The target was a HicB family protein from Bacilli: MKYFAILHKNKNNQFEVSFPDLAPAAATFGDTLEEAIESAHDSLTGYLLTAEDYNEVVTAPTNNPSIFKIQGSDIIVPVEVNLEFERIKEQNN

The starting antibody Fv, with heavy (H:) and light (L:) chains each numbered sequentially, was: VH: EVQLVESGAEVKKPGSSVKVSCKASGDTFSTYIISWVRQAPGQGLEWMGGILPKRGITNYAQKFQGRVTITADESTSTAYMELSSLRSEDTAVYYCARLGPFAITPGGIRGPILVWGQGTTVTVSS VL: QSALTQPASVSGSLGQSVTISCTGSSSDVGGYGFFSWYQQHPGKAPNLMIYDTNRPKGVSNRFSGSKSGNTASLTISGLQAEDEADYYCSSSDESGNLVFGGGTKLTVL

Co-folded model of the target and the binder:
């Protein structure tokens, strides 16, 4: 499954992560761009696994990110999760 | 299917400390946040704080700041809550809890509690 | 800091419906989309009944949740004796702390 994340650099130079299709859920942050992207994957994974466990209807991902409201320095990042693979990792760990 | 199993009941004297453990089973720590909630006899639920073990991020309720320490050991899938300088008002059942869908900000952690431990009774008496 | 306000008690007859309200004291409490409801029977740990408007797997469809602004409601239809319990709402405050309402004792008449 693939959702677009918006990475917004705050006044403390941290990258705040939001998922417009899921907001306010799955929001996270990182102190660097790399940490924020990794945290975005972890947060999206946790959200999707929880929704699966609770048989919740998940908002479908938007395929055209140009409709998102962004600020000038924001970064749009595609975040992809293989939910079956992540479930197997969780069960074996 | 995820279960949280807490350590056994404790009787403590005022001024001492207590450390309650919470072992997760059937799943990993890294997907959820572990929180601690207490309930004094006949009273409501009171959040104490939480930890995201994978990132080591902790958040404490203002009331307990300076007295509570929350830690986790990923290798044993166990979270811990230590409360120091105990007083009779700290007599309560202490629950560990797993949060589900969440939002994480530099200022804190948000989300519903999906799974509760069975509770640990701590009695503080002289 | 702002708390969640619930009635101390509610009552209803078998087979009827009851609604329990939960109101945040500021616009930021509950604005984060994570209102939740917990049922607690005496001597037992709480159980999640509703988060936002969603009902977890295994929870009876007699339980439903709604939200408008900073107020959430739990509705229990077709009241049964086993519904007699304490009910807590929860949300996050503006600082990200988890906040509980004071609890509501439901009495089934």
């Amino acid at each position: 499954m693939k959702y677009f994340a918006i990475l917004h650099k705050n006044k403390n130079n941290q990258f705040e992560v939001s998922f417009p299709d899921l907001a306010p859920a799955a929001a996270t942050f990182g102190d660097t761009l790399e940490e924020a992207i990794e945290s975005a994957h972890d947060s999206l994974t946790g959200y999707l696994l929880t929704a699966e466990d609770y048989n919740e209807v998940v908002t479908a991902p938007t395929n055209n990110p140009s409709i998102f409201k962004i600020q000038g320095s924001d970064i749009i990042v595609p975040v992809e999760v293989n939910l079956e693979f992540e479930r197997i990792k969780e069960q074996n760990n | 299917e995820v279960q949280l199993v807490e350590s056994g009941a404790e009787v403590k004297k005022p001024g001492s400390s207590v450390k309650v453990s919470c072992k997760a089973s059937g799943d990993t720590f890294s997907t959820y946040i572990i929180s601690w909630v207490r309930q004094a006899p006949g009273q409501g639920l009171e959040w104490m704080g939480g930890i995201l073990p994978k990132r080591g991020i902790t958040n404490y309720a203002q009331k307990f700041q300076g007295r509570v320490t929350i830690t986790a050991d990923e290798s044993t899938s166990t979270a811990y809550m230590e409360l120091s300088s105990l007083r009779s008002e700290d007599t309560a059942v202490y629950y560990c809890a797993r949060l589900g869908p969440f939002a994480i900000t530099p200022g804190g952690i948000r989300g519903p509690i999906l799974v509760w431990g069975q509770g640990t009774t701590v009695t503080v008496s002289s | 800091q702002s708390a969640l306000t619930q009635p101390a008690s509610v009552s209803g007859s078998l087979g009827q419906s009851v609604t329990i309200s939960c109101t945040g004291s500021s616009s930021d409490v509950g604005g984060y989309g994570f209102f939740s409801w917990y049922q607690q029977h005496p001597g037992k740990a709480p159980n999640l009944m509703i988060y936002d408007t969603n009902r977890p797997k295994g929870v009876s469809n007699r339980f439903s949740g709604s939200k408008s602004g900073n107020t959430a409601s739990l509705t229990i239809s077709g009241l049964q004796a086993e519904d007699e319990a304490d009910y807590y709402c929860s949300s996050s405050d503006e600082s990200g702390n988890l906040v509980f309402g004071g609890g509501t004792k439901l009495t089934v008449l």

All structures and effects on binding were computed, and none was measured.

## Variant 1: H:G107T

The CDR-H3 change H:G107T was predicted to improve binding. Neither glycine nor threonine made lasting contact with the target, so the contacts did not explain the gain. The branched threonine may have restricted the loop's motion. This variant became the baseline.

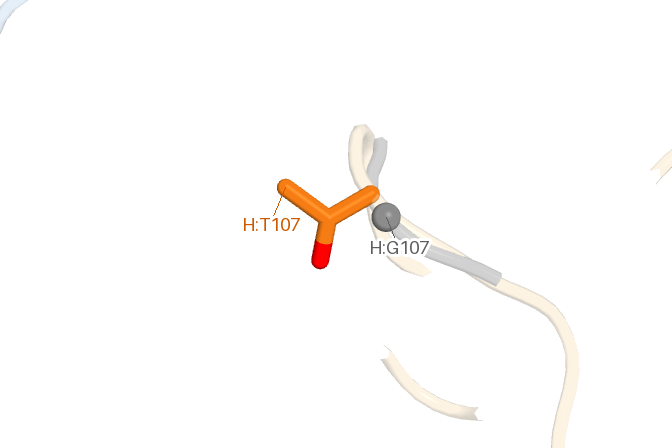
H:G107T is shown with the old residue in gray and the new in orange, and no target residue (blue in close-ups) is near enough to be drawn. Only one of the repeated predictions is pictured each time, with dashes for its possible hydrogen bonds; a bond that most other predictions lack is treated as absent in the text.

## Variant 2: H:R98N and H:P101D

With H:R98N and H:P101D in CDR-H3, predicted affinity decreased. H:Arg98 had grazed target Thr50, whereas asparagine found no partner. H:Pro101 had rested against target Tyr47, which aspartate only brushed. Packing of H:Tyr32 against target Gly46 and of H:Lys54 against target Asp42 also disappeared. A carboxylate probably suited the aromatic neighbor less than proline's nonpolar ring did, but either change could have caused the loss. Neither was kept.

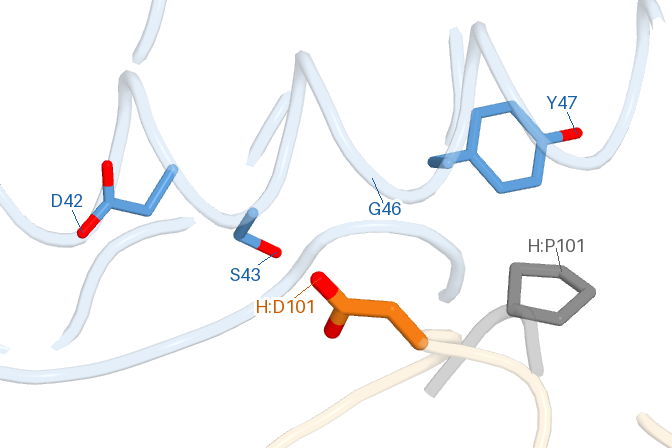
H:P101D is shown near target Asp42, Ser43, Gly46 and Tyr47, with the old binder overlaid on the new pose.

## Variant 3: H:F29I and H:R55Y

Combining H:F29I in CDR-H1 with H:R55Y in CDR-H2 was predicted to be very damaging. H:Phe29 had no regular target partner. H:Arg55, however, had formed a salt bridge with target Glu35 and hydrogen bonds to target Thr28, Ser39 and the backbone of Phe29. Tyrosine lacks the charge and multiple donors of arginine, which made that change the likelier cause. The variant could not be placed reliably on the target and was dropped.

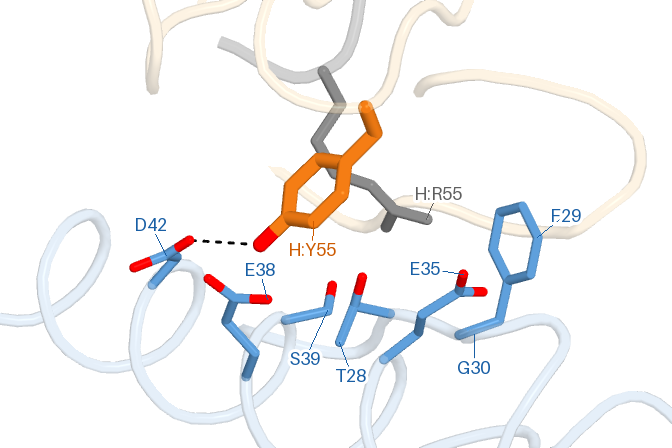
H:R55Y appears among target residues including Thr28, Phe29, Glu35 and Ser39.

## Variant 4: H:I57T

Predicted affinity was much lower after H:I57T in CDR-H2. H:Ile57 had lain against target Phe29, and the threonine variant had no dependable modelled pose. Threonine keeps the branching of isoleucine but is smaller and more polar, suggesting that this aromatic patch needed a larger hydrophobic partner. Isoleucine stayed.

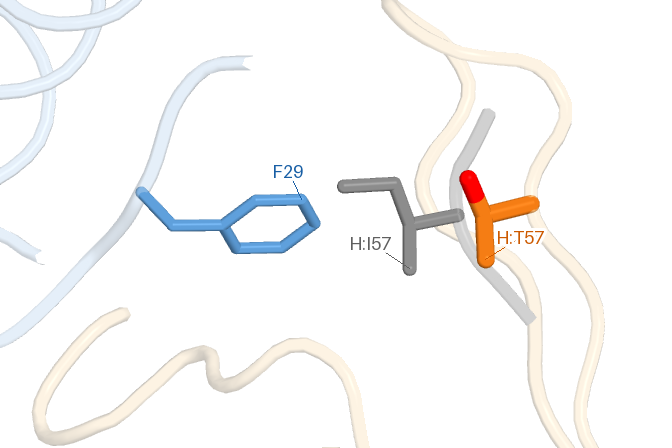
H:I57T is drawn beside target Phe29.

## Variant 5: H:T28Y and H:I104Y

Together, H:T28Y in CDR-H1 and H:I104Y in CDR-H3 were predicted to impair binding severely. H:Thr28 had packed against target Glu90. H:Ile104 had touched target Phe29 while its backbone hydrogen-bonded to that of target Ala27, in a strand. The new complex was uncertain. A bulky ring could have crowded either site, and both changes were discarded.

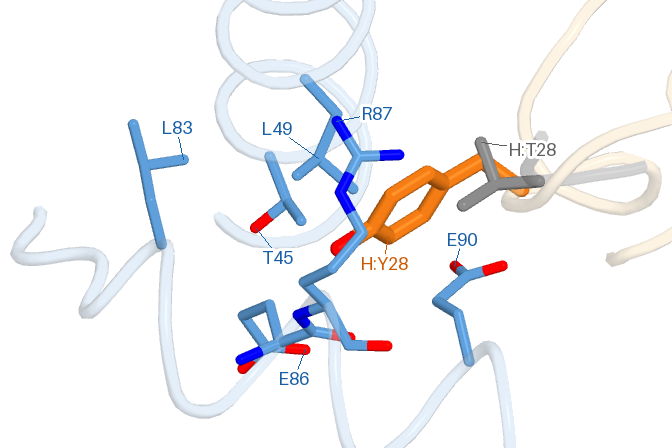
H:T28Y is overlaid on the earlier pose, near target residues including Leu49, Arg87 and Glu90.

## Variant 6: H:R55Y

On its own, H:R55Y sharply decreased predicted affinity. No reliable pose replaced the one in which arginine had linked the target's strand at Thr28 and Phe29 to its helix at Glu35 and Ser39. This change was therefore sufficient for a loss like that of variant 3, although the effect of H:F29I remained unknown. The baseline stood.

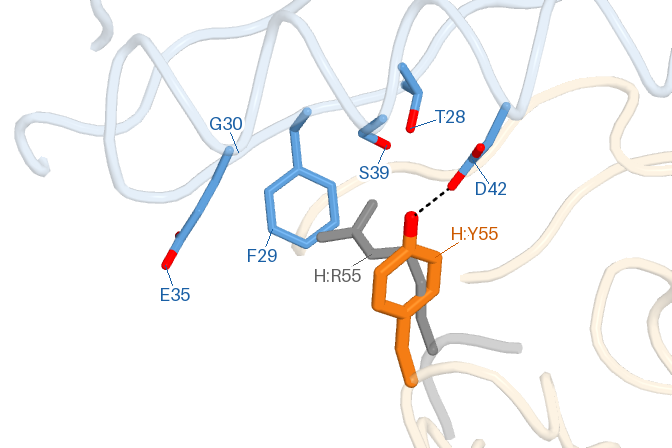
H:R55Y is shown with target Thr28, Phe29, Gly30, Glu35, Ser39 and Asp42.

## Variant 7: H:T58A and L:K57S

The pair H:T58A in CDR-H2 and L:K57S in CDR-L2 was predicted to impair binding. H:Thr58 had made no persistent target contact, while L:Lys57 had leaned on target Asn55. The variant's placement was too uncertain for contacts to explain the loss or assign it to either change. The pair was set aside.

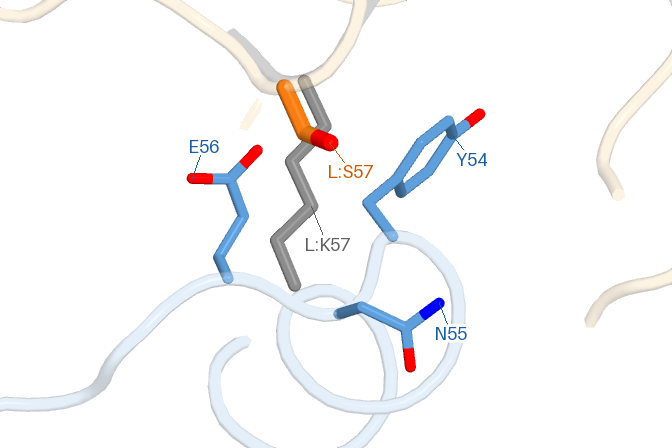
L:K57S is superimposed on the earlier pose beside target Tyr54, Asn55 and Glu56.

## Variant 8: H:T28D

H:T28D in CDR-H1 was predicted to be damaging. Threonine had packed against target Glu90, but aspartate held no contact, possibly because the carboxylates repelled each other. Other losses suggested a wider shift: H:Tyr32 no longer packed against target Gly46, nor H:Lys54 against target Asp42, and H:Arg55 lost its hydrogen bond to target Thr28. Threonine was retained.

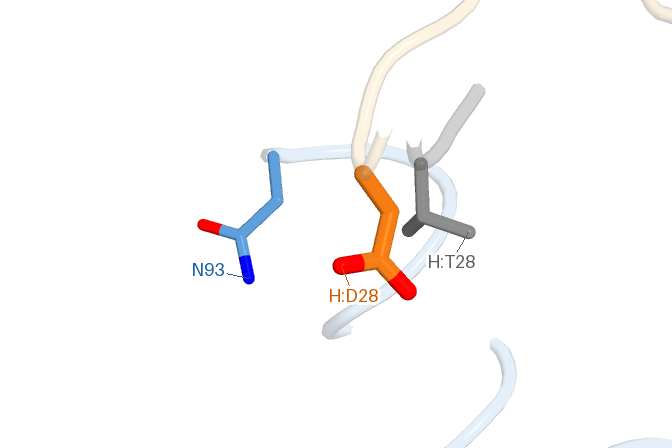
H:T28D appears near target Asn93, with the old binder overlaid on the new pose.

## Variant 9: H:I57T and H:T107D

Predicted affinity decreased greatly when H:I57T was paired with H:T107D. Of the original residues, only H:Ile57 had consistently touched the target, at Phe29, and the variant gave no trustworthy pose. Since H:I57T alone had already caused a large loss, the result said little about aspartate in CDR-H3. Neither change was adopted.

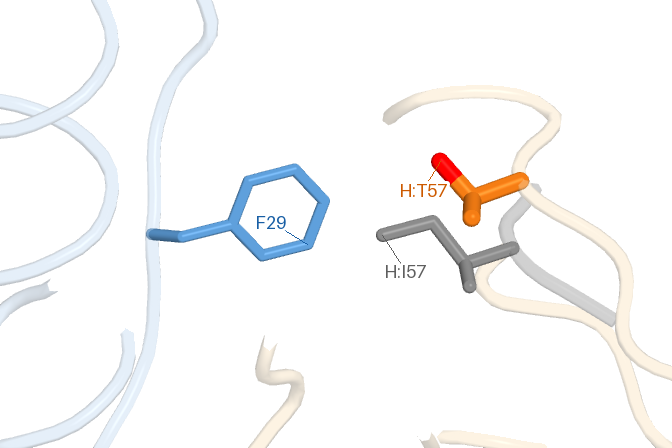
The close-up shows H:I57T next to target Phe29.

## Variant 10: H:R55E

The charge reversal H:R55E was predicted to impair binding strongly. Arginine had paired with target Glu35 and donated a hydrogen bond to the backbone of target Phe29. Glutamate could supply no such donor and would probably be repelled by the acidic helix, though no convincing complex was available to show this. The change was rejected.

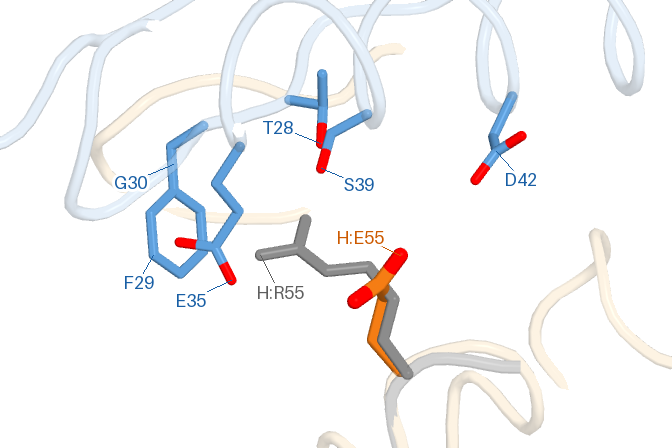
H:R55E is laid onto the earlier pose near target residues including Thr28, Glu35, Ser39 and Asp42.

## Variant 11: L:Y32R and L:K57G

With L:Y32R in CDR-L1 and L:K57G in CDR-L2, predicted affinity was far lower. L:Tyr32 had only skimmed target Pro24, and L:Lys57 had rested on target Asn55. These modest contacts did not readily explain so large a loss, and the new pose was unresolved. Altered loop shapes were one possibility. Both changes were dropped.

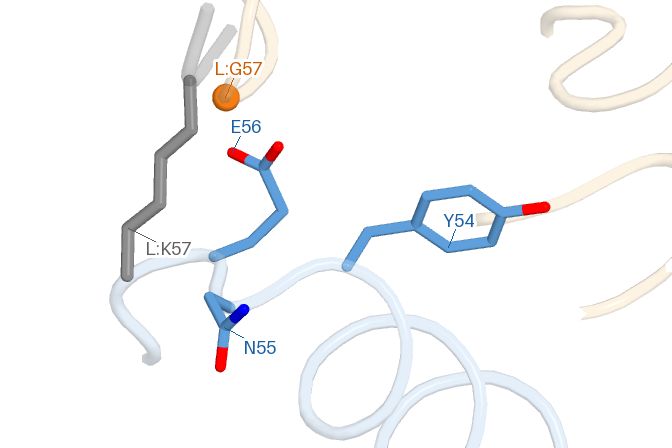
L:K57G is drawn with target Tyr54, Asn55 and Glu56.

## Variant 12: H:I57M

H:I57M was predicted to be tolerated, leaving affinity about the same. Methionine covered target Phe29 as isoleucine had, although H:Tyr32 lost its packing against target Gly46. Alongside the threonine result, this suggested that hydrophobic bulk mattered more here than branching. With no clear gain, the baseline kept isoleucine.

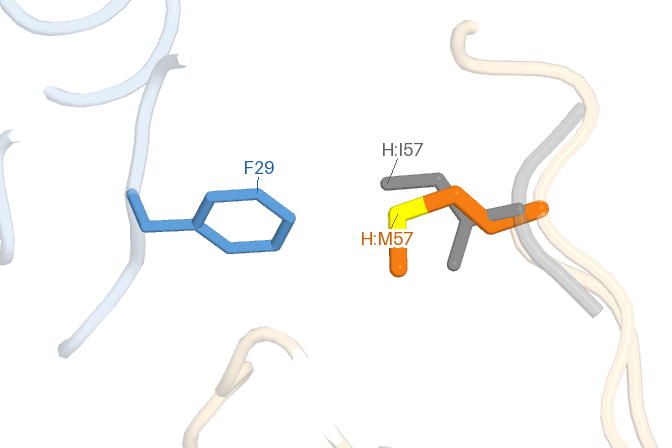
H:I57M appears alongside target Phe29.

## Variant 13: H:R55N

The change H:R55N lowered predicted affinity greatly and left the binding mode uncertain. Asparagine can donate hydrogen bonds, but it is neutral and probably too short to span target Thr28, Phe29, Glu35 and Ser39 as arginine had. Aromatic, acidic and amide replacements had now all fared poorly, consistent with a need for both reach and positive charge. Arginine remained.

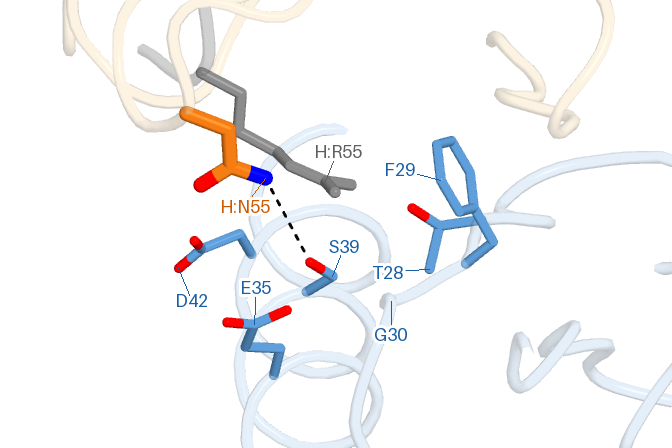
H:R55N is shown amid target residues including Thr28, Phe29, Glu35 and Ser39.

## Variant 14: H:P106R and L:G31D

H:P106R in CDR-H3 plus L:G31D in CDR-L1 was predicted to be highly damaging. H:Pro106 had nestled against target Gln14 and Phe29, whereas L:Gly31 had no stable contact. The variant's contacts could not be assigned. Losing proline's compact ring was a plausible cause, but replacing glycine can also distort a loop. The baseline was unchanged.

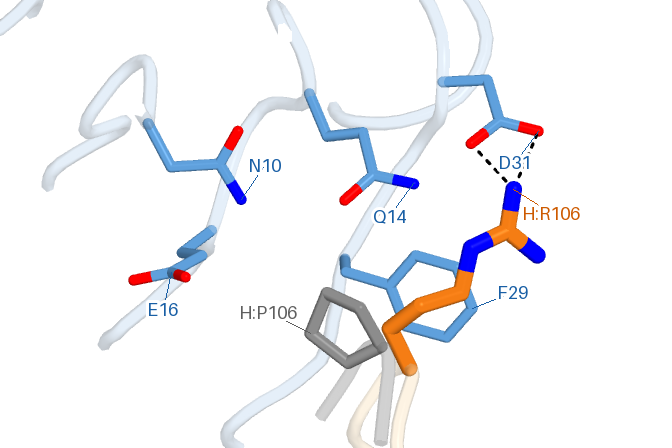
H:P106R is drawn near target Asn10, Gln14, Glu16, Phe29 and Asp31.

## Variant 15: H:K54H

After H:K54H in CDR-H2, predicted affinity was much lower. Lysine had both packed against target Asp42 and formed a salt bridge with it, while histidine yielded no credible pose. Being shorter and mostly uncharged at neutral pH, histidine probably could not maintain that pairing. Lysine was kept.

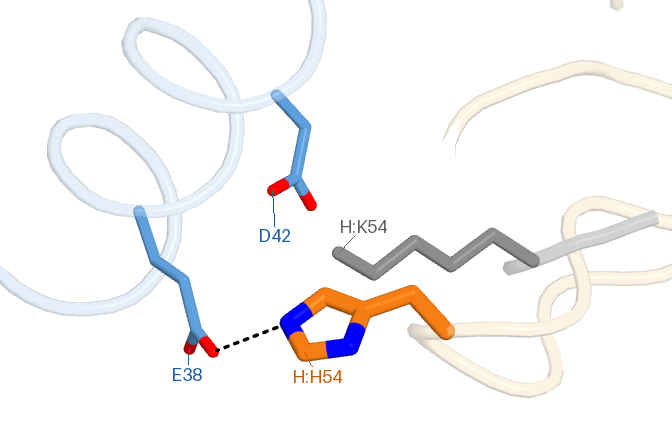
H:K54H appears with target Glu38 and Asp42.

## Variant 16: H:Y32N

After H:Y32N in CDR-H1, predicted affinity was much higher. Tyrosine had packed against target Gly46 and hydrogen-bonded to its backbone. Asparagine instead bonded to target Thr50, a helical turn further along.

Elsewhere, H:Val2 gained packing and a backbone hydrogen bond with target Tyr54. H:Arg55 gained packing against target Ser39 but lost its bond to target Thr28. The smaller side chain may have let the antibody settle more closely against the helix. This variant became the baseline.

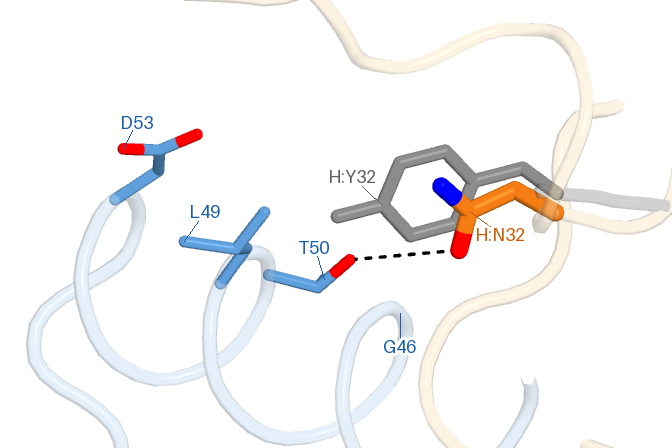
H:Y32N is shown beside target Gly46, Leu49, Thr50 and Asp53.

## Variant 17: L:F34L

L:F34L in CDR-L1 was predicted to impair binding. Phenylalanine had covered target Pro24 and Ala25, but leucine did not sustain these contacts, perhaps because it lacked the ring's reach and flat face. L:Tyr51 also lost a hydrogen bond to target Glu56, and H:Arg55 exchanged its packing against target Ser39 for a bond to target Thr28. A new salt bridge from H:Lys54 to target Glu38 apparently did not compensate, and phenylalanine stayed.

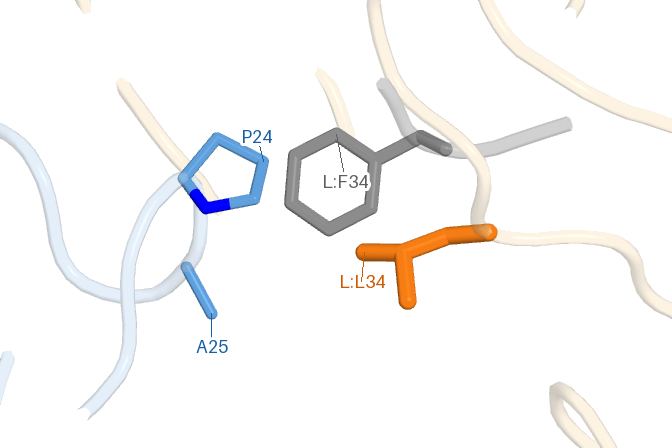
L:F34L is drawn next to target Pro24 and Ala25.

## Variant 18: L:K57S and L:E94D

Combining L:K57S in CDR-L2 with L:E94D in CDR-L3 was predicted to be advantageous. In this baseline, L:Lys57 had only brushed target Tyr54 and Asn55. Serine packed against target Asn55 and made a backbone hydrogen bond with target Glu56. Neither L:Glu94 nor L:Asp94 engaged the target steadily. H:Arg55 regained its bond to target Thr28 and lost its packing against target Ser39.

The small serine may have allowed a closer approach to the target loop. However, it had also been part of the loss in variant 7, with a different companion change and baseline, so it could not take sole credit. Both changes were carried forward.

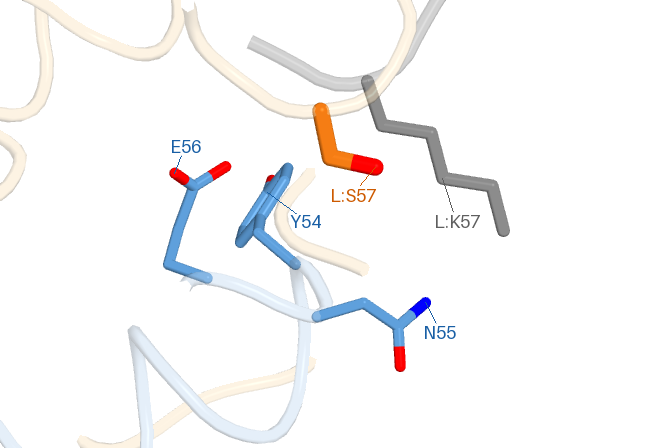
L:K57S appears beside target Tyr54, Asn55 and Glu56.

## The resulting design

Variant 18 was the best overall, carrying H:G107T, H:Y32N, L:K57S and L:E94D. Its predicted affinity was far higher than that of the starting antibody, and its interface was modelled with confidence.

Its sequence was: VH: EVQLVESGAEVKKPGSSVKVSCKASGDTFSTNIISWVRQAPGQGLEWMGGILPKRGITNYAQKFQGRVTITADESTSTAYMELSSLRSEDTAVYYCARLGPFAITPTGIRGPILVWGQGTTVTVSS VL: QSALTQPASVSGSLGQSVTISCTGSSSDVGGYGFFSWYQQHPGKAPNLMIYDTNRPSGVSNRFSGSKSGNTASLTISGLQAEDEADYYCSSSDDSGNLVFGGGTKLTVL

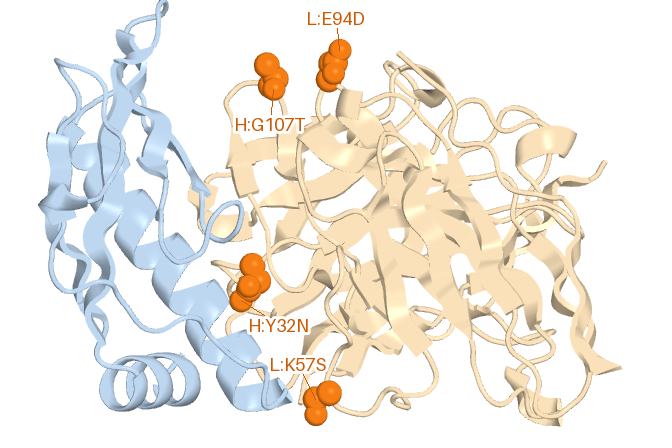
The whole complex shows the target in pale blue, the binder in pale orange and the side chains that differ from the start as orange spheres.

## What the predictions favored

The predictions favored long, positive side chains facing the target's acidic helix, with H:Lys54 at target Asp42 and H:Arg55 linking target Glu35 and Ser39 to the neighboring strand. They also favored nonpolar cover for target Phe29, supplied by isoleucine or methionine at H:57, and an aromatic ring at L:34 against target Pro24 and Ala25.

CDR-H3 paired its backbone with target Ala26 and Ala27 through H:Phe102 and H:Ile104. It also placed H:Ile104 and H:Pro106 against target Phe29, and H:Pro101 against target Tyr47, although the evidence for keeping these nonpolar side chains came only from paired changes.

At H:32, the small, polar asparagine was preferred to tyrosine. Its benefit may have lain in overall fit, since in the final model H:Arg98 supplied the hydrogen bond to target Thr50 while H:Val2 still held target Tyr54. Threonine was favored over glycine at H:107, and serine at L:57 was favored only alongside L:E94D in the later baseline.

The predictions argued against removing the positive charges at H:54 and H:55, making H:57 small and polar, replacing the ring at L:34 with leucine, or placing an acid at H:28 near target Glu90.